Student: The target is the 2Fe-2S ferredoxin from Cereibacter: MEKATLTFTDVAITVNVPPGSRIIEMSEKVGSGITYGCREGECGTCVTHIIEGSENLSDPSALELRVLSENMAGKDDRLACQCRVLSGAVKVRPG

The starting minibinder is: SLPTITLDVDAGENSGESDEEWAERMGDDYATQMFEKNGRPPNESEEFRRIRDVAILQFAAKSQKEKARYMRQIFDLARKLFGQ

A model of the two together, with the target as the first chain:
């Protein structure tokens, strides 16, 4: 099975996604409450809590880690605009 | 209390699908699964059509504010219909 799954618990929707799908793009399609501003990973408004499956996500860049730190994000938080689902199952909610 | 609905948002098999056709497919699939998972047949009842139609509007909406408003309507309708 080549597709991954991504669940948005705030709207109770799971989507089947190709590997590499960006979380923010899927959130927009299903109307999840994950907010965003710049979409470039610089403003930190798309902070998203990873409930399950963080091992199935793309690795954060140095920029993402810096922005997360500057916005006081926790250890299981990512930027939805910079984060891609690579495999398996991932479950998220707005940060 | 609402069941988790699984949707195939990728239009790979339907590559010629317009945004309107996509929204209709998503909304119909959403309403169908909601009724099935709540133990009711997805028939042509007024209640089914109402939830389906609002879901279609949600998926068709261009702004996140409109999508959130429709999503709230869906939750309110489902709560009234399936009991909370």
């Amino acid at each position: 099975m080549e597709k991954a799954t991504l669940t948005f618990t705030d709207v109770a929707i799971t989507v089947n996604v190709p590997p590499g799908s960006r979380i923010i793009e899927m959130s927009e399609k299903v109307g999840s409450g994950i907010t965003y501003g710049c979409r470039e990973g610089e403003c930190g408004t798309c902070v998203t809590h990873i409930i399950e499956g963080s091992e199935n996500l793309s690795d954060p860049s140095a920029l993402e880690l810096r922005v997360l730190s500057e916005n006081m994000a926790g250890k299981d938080d990512r930027l939805a605009c910079q984060c891609r689902v690579l495999s398996g199952a991932v479950k998220v909610r707005p940060g | 209390s609402l069941p988790t609905i699984t949707l195939d948002v990728d239009a790979g098999e339907n590559s010629g699908e317009s945004d309107e056709e996509w929204a209709e497919r998503m909304g119909d699939d959403y309403a169908t699964q909601m009724f099935e998972k709540n133990g009711r047949p997805p028939n042509e009842s007024e209640e089914f059509r109402r939830i389906r139609d609002v879901a279609i509007l949600q998926f068709a909406a261009k702004s996140q504010k409109e999508k959130a408003r429709y999503m709230r309507q869906i939750f309110d309708l489902a709560r009234k219909l399936f009991g909370q």

Tutor: Every structure and binding effect here is a prediction from computer-modelled interfaces, not a measurement.

Student: What happens with histidine in place of the binder's Ile5 and asparagine in place of Gln58?

Tutor: Ile5, on the binder's strand, makes backbone hydrogen bonds with target Ala12 and Thr14, while Gln58, in helix 3, bonds to target Val30's backbone. Predicted affinity decreases sharply. The model finds no reliable docking arrangement, so neither substitution can be singled out. The starting design remains the current lead.

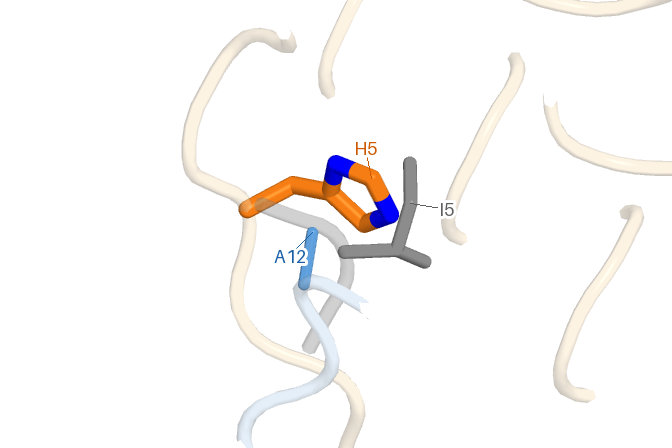
Histidine in place of Ile5 near target Ala12, with the old side chain gray, the new one orange and target residues blue. In every panel, a dashed line is a polar contact in that particular model; the text counts only contacts that most of the models share.

Student: And isoleucine in place of Thr4, with proline in place of Val9?

Tutor: These loop residues flank the strand, Thr4 touching target Ala12 and Ile13, and Val9 touching target Val15 and Lys29. The pair is predicted to boost binding and becomes the current lead. Ile4 keeps only the Ala12 contact and Pro9 only Val15, so the gain may come from a greasier side chain or a stiffer loop.

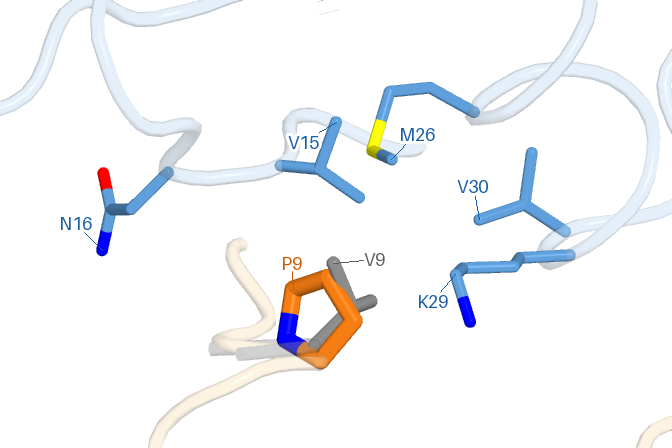
Proline in place of Val9, with target Val15, Met26 and Lys29.

Student: What about tyrosine in place of Leu7 and leucine in place of Gln58?

Tutor: Leu7 rests against target Ile13 and pairs its backbone with target Thr14 and Asn16; Gln58 bonds to target Val30. This variant is far less likely to bind, by the model, and has no dependable pose. Tyrosine may crowd the strand, and leucine's side chain cannot hydrogen-bond.

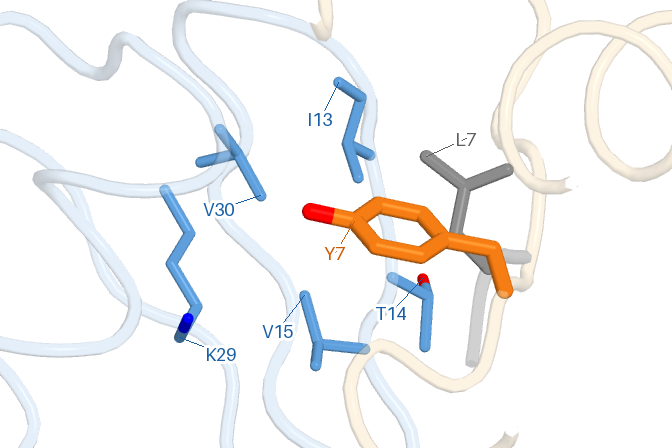
Tyrosine in place of Leu7, with target Ile13, Val15 and Val30.

Student: Suppose we take isoleucine in place of Leu7 and lysine in place of Gln58?

Tutor: The same strand pairing and Val30 bond are at stake. The predicted effect is negative. Both survive, and Ile7 even adds target Val15, so the contacts don't explain the loss.

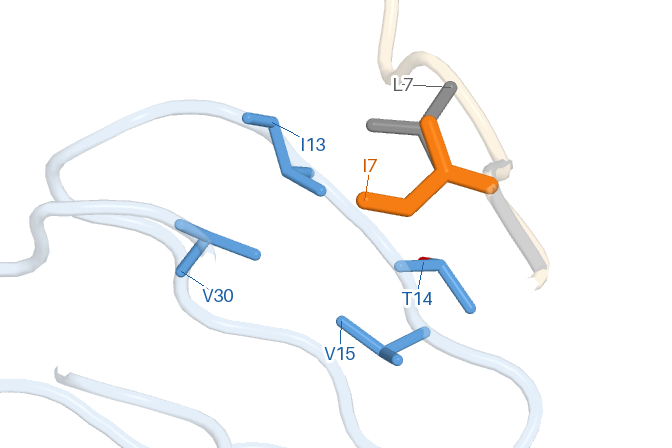
Isoleucine in place of Leu7, with target Ile13 and Val15.

Student: How about aspartate in place of Glu13 and arginine in place of Lys67?

Tutor: The binder's Glu13, in helix 1, forms a salt bridge with target Lys29, and Lys67, in helix 4, touches target Gly31. Predicted affinity decreases. Arg67 adds a bond to target Glu28's backbone, but Asp13 loses the bridge, perhaps because it is too short.

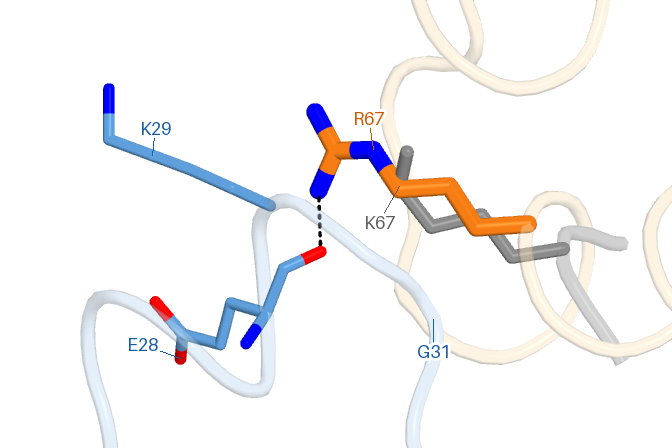
Arginine in place of Lys67, with target Glu28 and Gly31.

Student: What of glycine in place of Pro3, glutamine in place of Ile4 and valine in place of Met71?

Tutor: Pro3 grazes target Ala12, Ile4 sits against it, and Met71, in helix 4, touches target Val11. Predicted binding is about unchanged, so the current lead stays. Contact with Ala12 fades, including Ile5's hydrogen bond, while Val71 still reaches Val11. This end of the strand seems to have some slack.

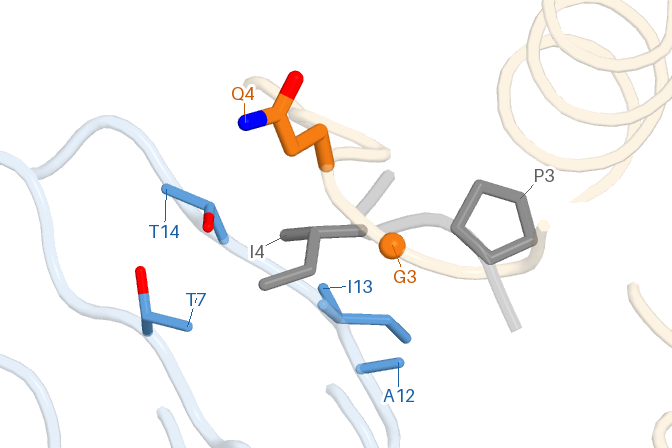
Glutamine in place of Ile4 and glycine in place of Pro3, near target Ala12 and Thr14.

Student: And aspartate in place of Pro3, with threonine in place of Ile5?

Tutor: Pro3 just brushes target Ala12, and Ile5 pairs with the target's strand. These are predicted to diminish binding. Thr5 keeps the backbone bonds, but the binder's Thr6 slips off target Thr14. A smaller, polar side chain may support the strand less well.

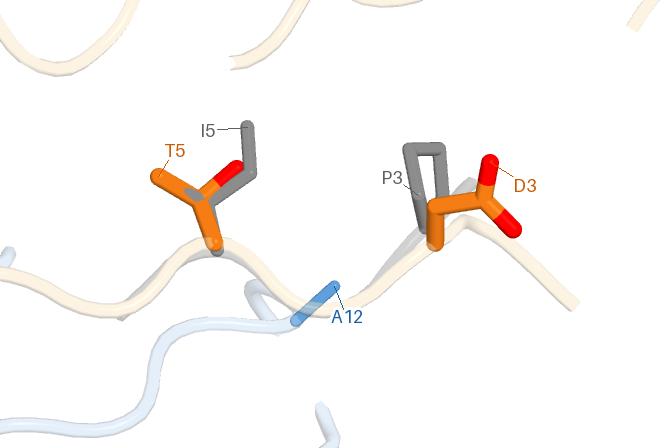
Threonine in place of Ile5 and aspartate in place of Pro3, near target Ala12.

Student: What comes of phenylalanine in place of Asp10 and glutamine in place of Ala68?

Tutor: Asp10, in a loop, only skims target Lys3 and Pro18; Ala68, in helix 4, has no lasting contact. Predicted affinity increases, making this the current lead. Phe10 lies against target Val17, Pro18, Met26 and Lys29, a largely nonpolar patch suited to an aromatic ring. Gln68 reaches target Ser32's backbone with a hydrogen bond. Either or both could be responsible.

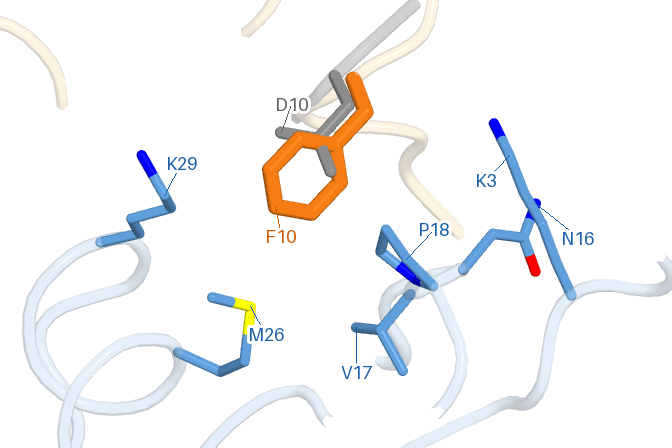
Phenylalanine in place of Asp10, with target Val17, Pro18, Met26 and Lys29.

Student: How does serine in place of Pro3 fare, with tyrosine in place of Phe59?

Tutor: Pro3 hardly meets the target, while Phe59, in helix 3, leans on target Val30. The variant is less likely to bind, by the model. Tyr59 makes only glancing contacts, and Gln58 loses its Val30 bond, so the added hydroxyl may nudge the helix away.

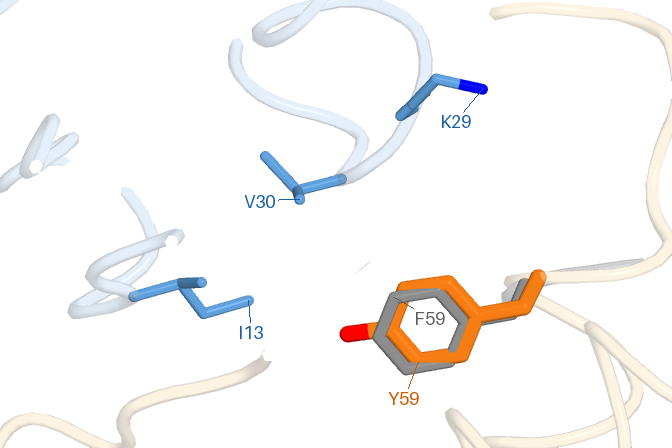
Tyrosine in place of Phe59, with target Ile13, Lys29 and Val30.

Student: And isoleucine in place of Pro3, with tyrosine in place of Gln64?

Tutor: Pro3 is marginal, but Gln64, in helix 4, touches target Glu28 and bonds to target Ser32's backbone. The predicted effect is negative. Tyr64 bonds to the target's backbone from Ser32 to Ile34, yet Gln68 loses its Ser32 bond and Phe59 leaves Val30. The ring may gain contacts at its neighbors' expense.

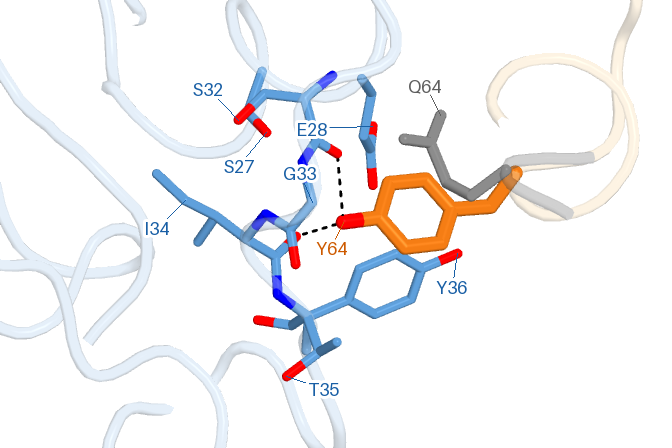
Tyrosine in place of Gln64, with target Ser32, Gly33 and Ile34.

Student: What about arginine in place of Ile4 and glutamate in place of Met71?

Tutor: The old residues make nonpolar contacts with target Ala12 and Val11, respectively. The pair is predicted to diminish binding. Arg4 bonds to target Thr7 and Thr14 but approaches target Lys91, probably with some repulsion. Glu71 trades Val11, a poor partner for a charge, for target Gly31.

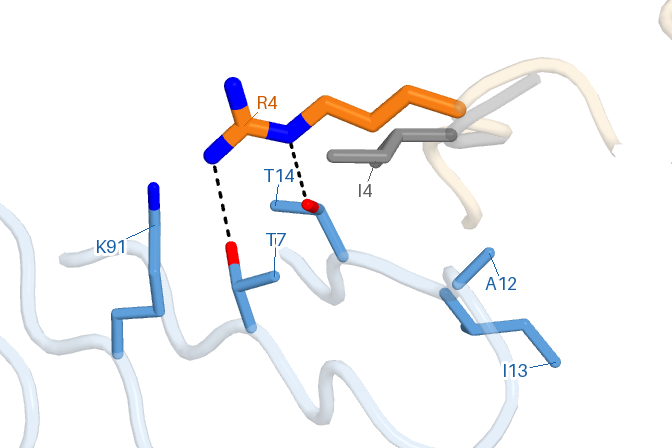
Arginine in place of Ile4, with target Thr7, Thr14 and Lys91.

Student: And lysine in place of Ile4, with leucine in place of Phe59?

Tutor: Ile4 covers target Ala12, and Phe59 target Val30. Predicted affinity decreases steeply. Lys4 shifts to target Thr14, Leu59 only brushes target Lys29, and both Ile5's Ala12 bond and Phe10's contact with target Val17 disappear. The binder seems to loosen at several points together.

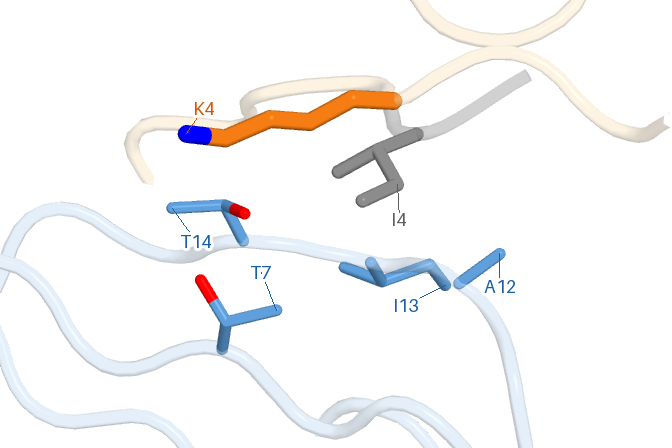
Lysine in place of Ile4, with target Ala12 and Thr14.

Student: What follows from glutamate in place of Asn14, leucine in place of Ile51 and methionine in place of Phe75?

Tutor: Only Phe75, in helix 4, steadily touches the target, at Val11. By the model, this variant is more likely to bind, and it becomes the current lead. Met75 keeps Val11, while Glu14 and Leu51 still lack steady contacts. Gln58 gains a bond to target Lys29's backbone, Gln68 reaches target Gly31 and Met71 reaches target Ile13, though Phe59 leaves target Val30 and Phe10 leaves Lys29. The helices may settle more snugly, but no single substitution can be credited.

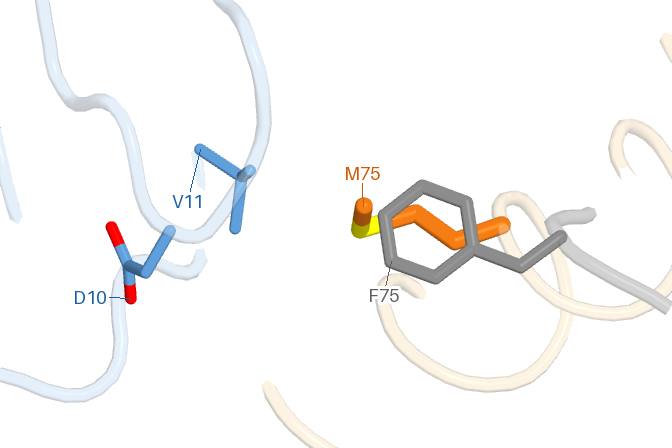
Methionine in place of Phe75, with target Asp10 and Val11.

Student: How about tryptophan in place of Leu7 and lysine in place of Tyr30?

Tutor: Both Leu7 and Tyr30, in helix 2, press on target Ile13. The predicted effect is strongly negative, and no trustworthy complex emerges. Tryptophan may be too bulky, and lysine would bring charge to a nonpolar contact.

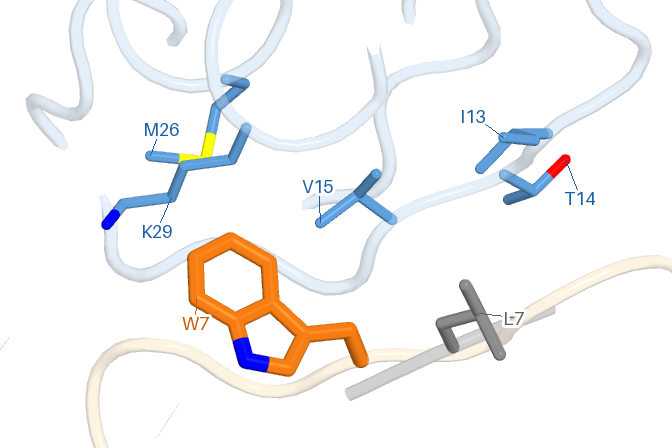
Tryptophan in place of Leu7, with target Ile13, Val15 and Met26.

Student: And methionine in place of Ile5, with asparagine in place of Gln58?

Tutor: Ile5 pairs with the target's strand, and Gln58 now bonds to the backbones of target Lys29 and Val30. Predicted affinity decreases. Met5 preserves the pairing, but Asn58 loses both bonds, probably for lack of reach, and Met71 leaves target Ile13 and Gly31.

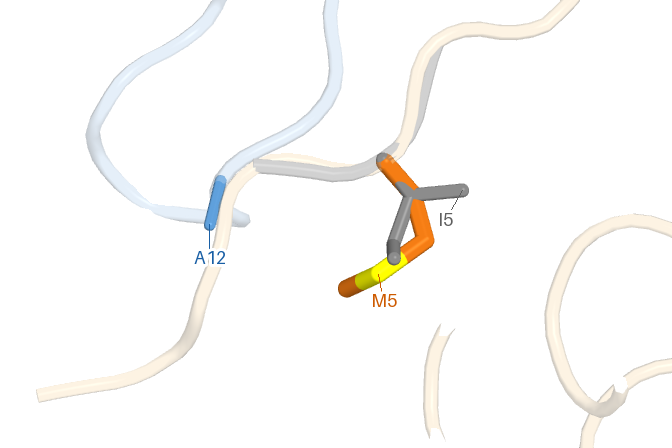
Methionine in place of Ile5, near target Ala12.

Student: What about leucine in place of Pro3 and alanine in place of Gln64?

Tutor: Pro3 still skims target Ala12; Gln64 now bonds to target Ile34's backbone and touches target Tyr36. These are predicted to diminish binding. Leu3 adds nothing, and Ala64 touches only target Glu28, so the missing amide is a plausible cause.

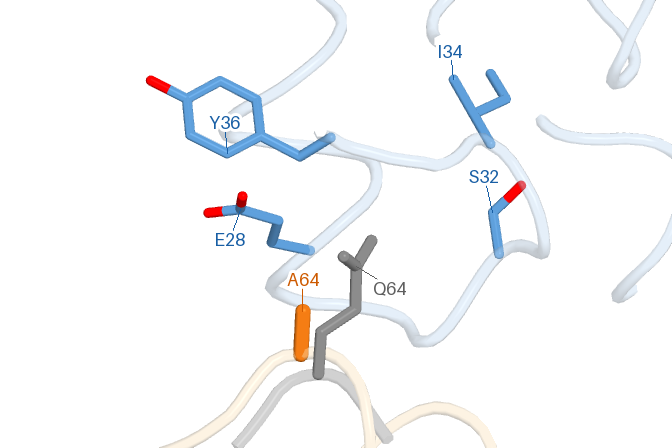
Alanine in place of Gln64, with target Glu28, Ile34 and Tyr36.

Student: And leucine in place of Ile5, with phenylalanine in place of Tyr30?

Tutor: Ile5 bonds to target Ala12 and Thr14, and Tyr30 touches target Ile13. The variant is much less likely to bind, by the model. Those contacts persist, but Thr6 leaves Thr14, Gln58 loses its bond to target Lys29, and Gln68 leaves target Gly31. These conservative substitutions may disturb the binder's own packing.

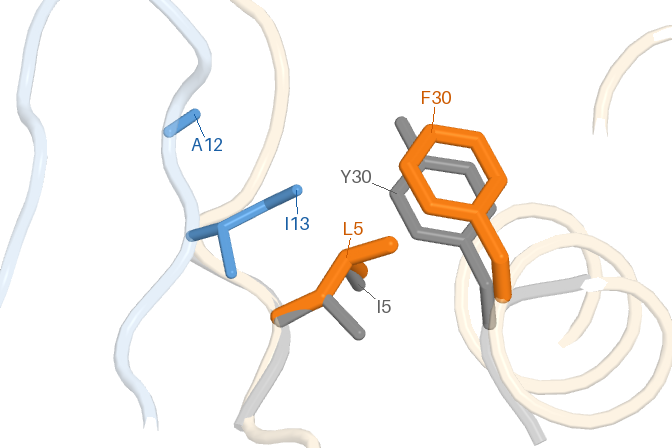
Leucine in place of Ile5 and phenylalanine in place of Tyr30, near target Ala12 and Ile13.

Student: Which design comes out best?

Tutor: The current lead, carrying Ile4, Pro9, Phe10, Glu14, Leu51, Gln68 and Met75. Its modelled interface is confident, and it is predicted to bind far better than the start: SLPIITLDPFAGEESGESDEEWAERMGDDYATQMFEKNGRPPNESEEFRRLRDVAILQFAAKSQKEKQRYMRQIMDLARKLFGQ

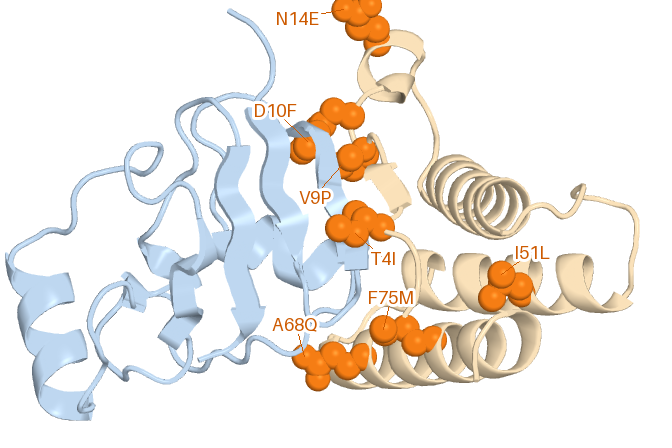
The final complex, with the target pale blue, the binder pale orange and side chains that differ from the start as orange spheres.

Student: What does this target want from a binder?

Tutor: The predictions favor a strand, with Ile5 and Leu7, pairing with target Ala12, Thr14 and Asn16. Around it they favor nonpolar cover: Ile4 on target Ala12, Pro9 on Val15, Phe10 on Val17, Pro18 and Met26, Tyr30 on Ile13, and Met71 and Met75 on Val11. Glutamines at binder positions 58, 64 and 68 supply the reach and amides to bond with the target's backbone between Lys29 and Ile34.

They disfavor large rings at binder position 7, positive charge at 4, shorter side chains at 58 and 64, and replacing Ile5, Tyr30 or Phe59. Since substitutions always came in groups, each of these preferences is an inference.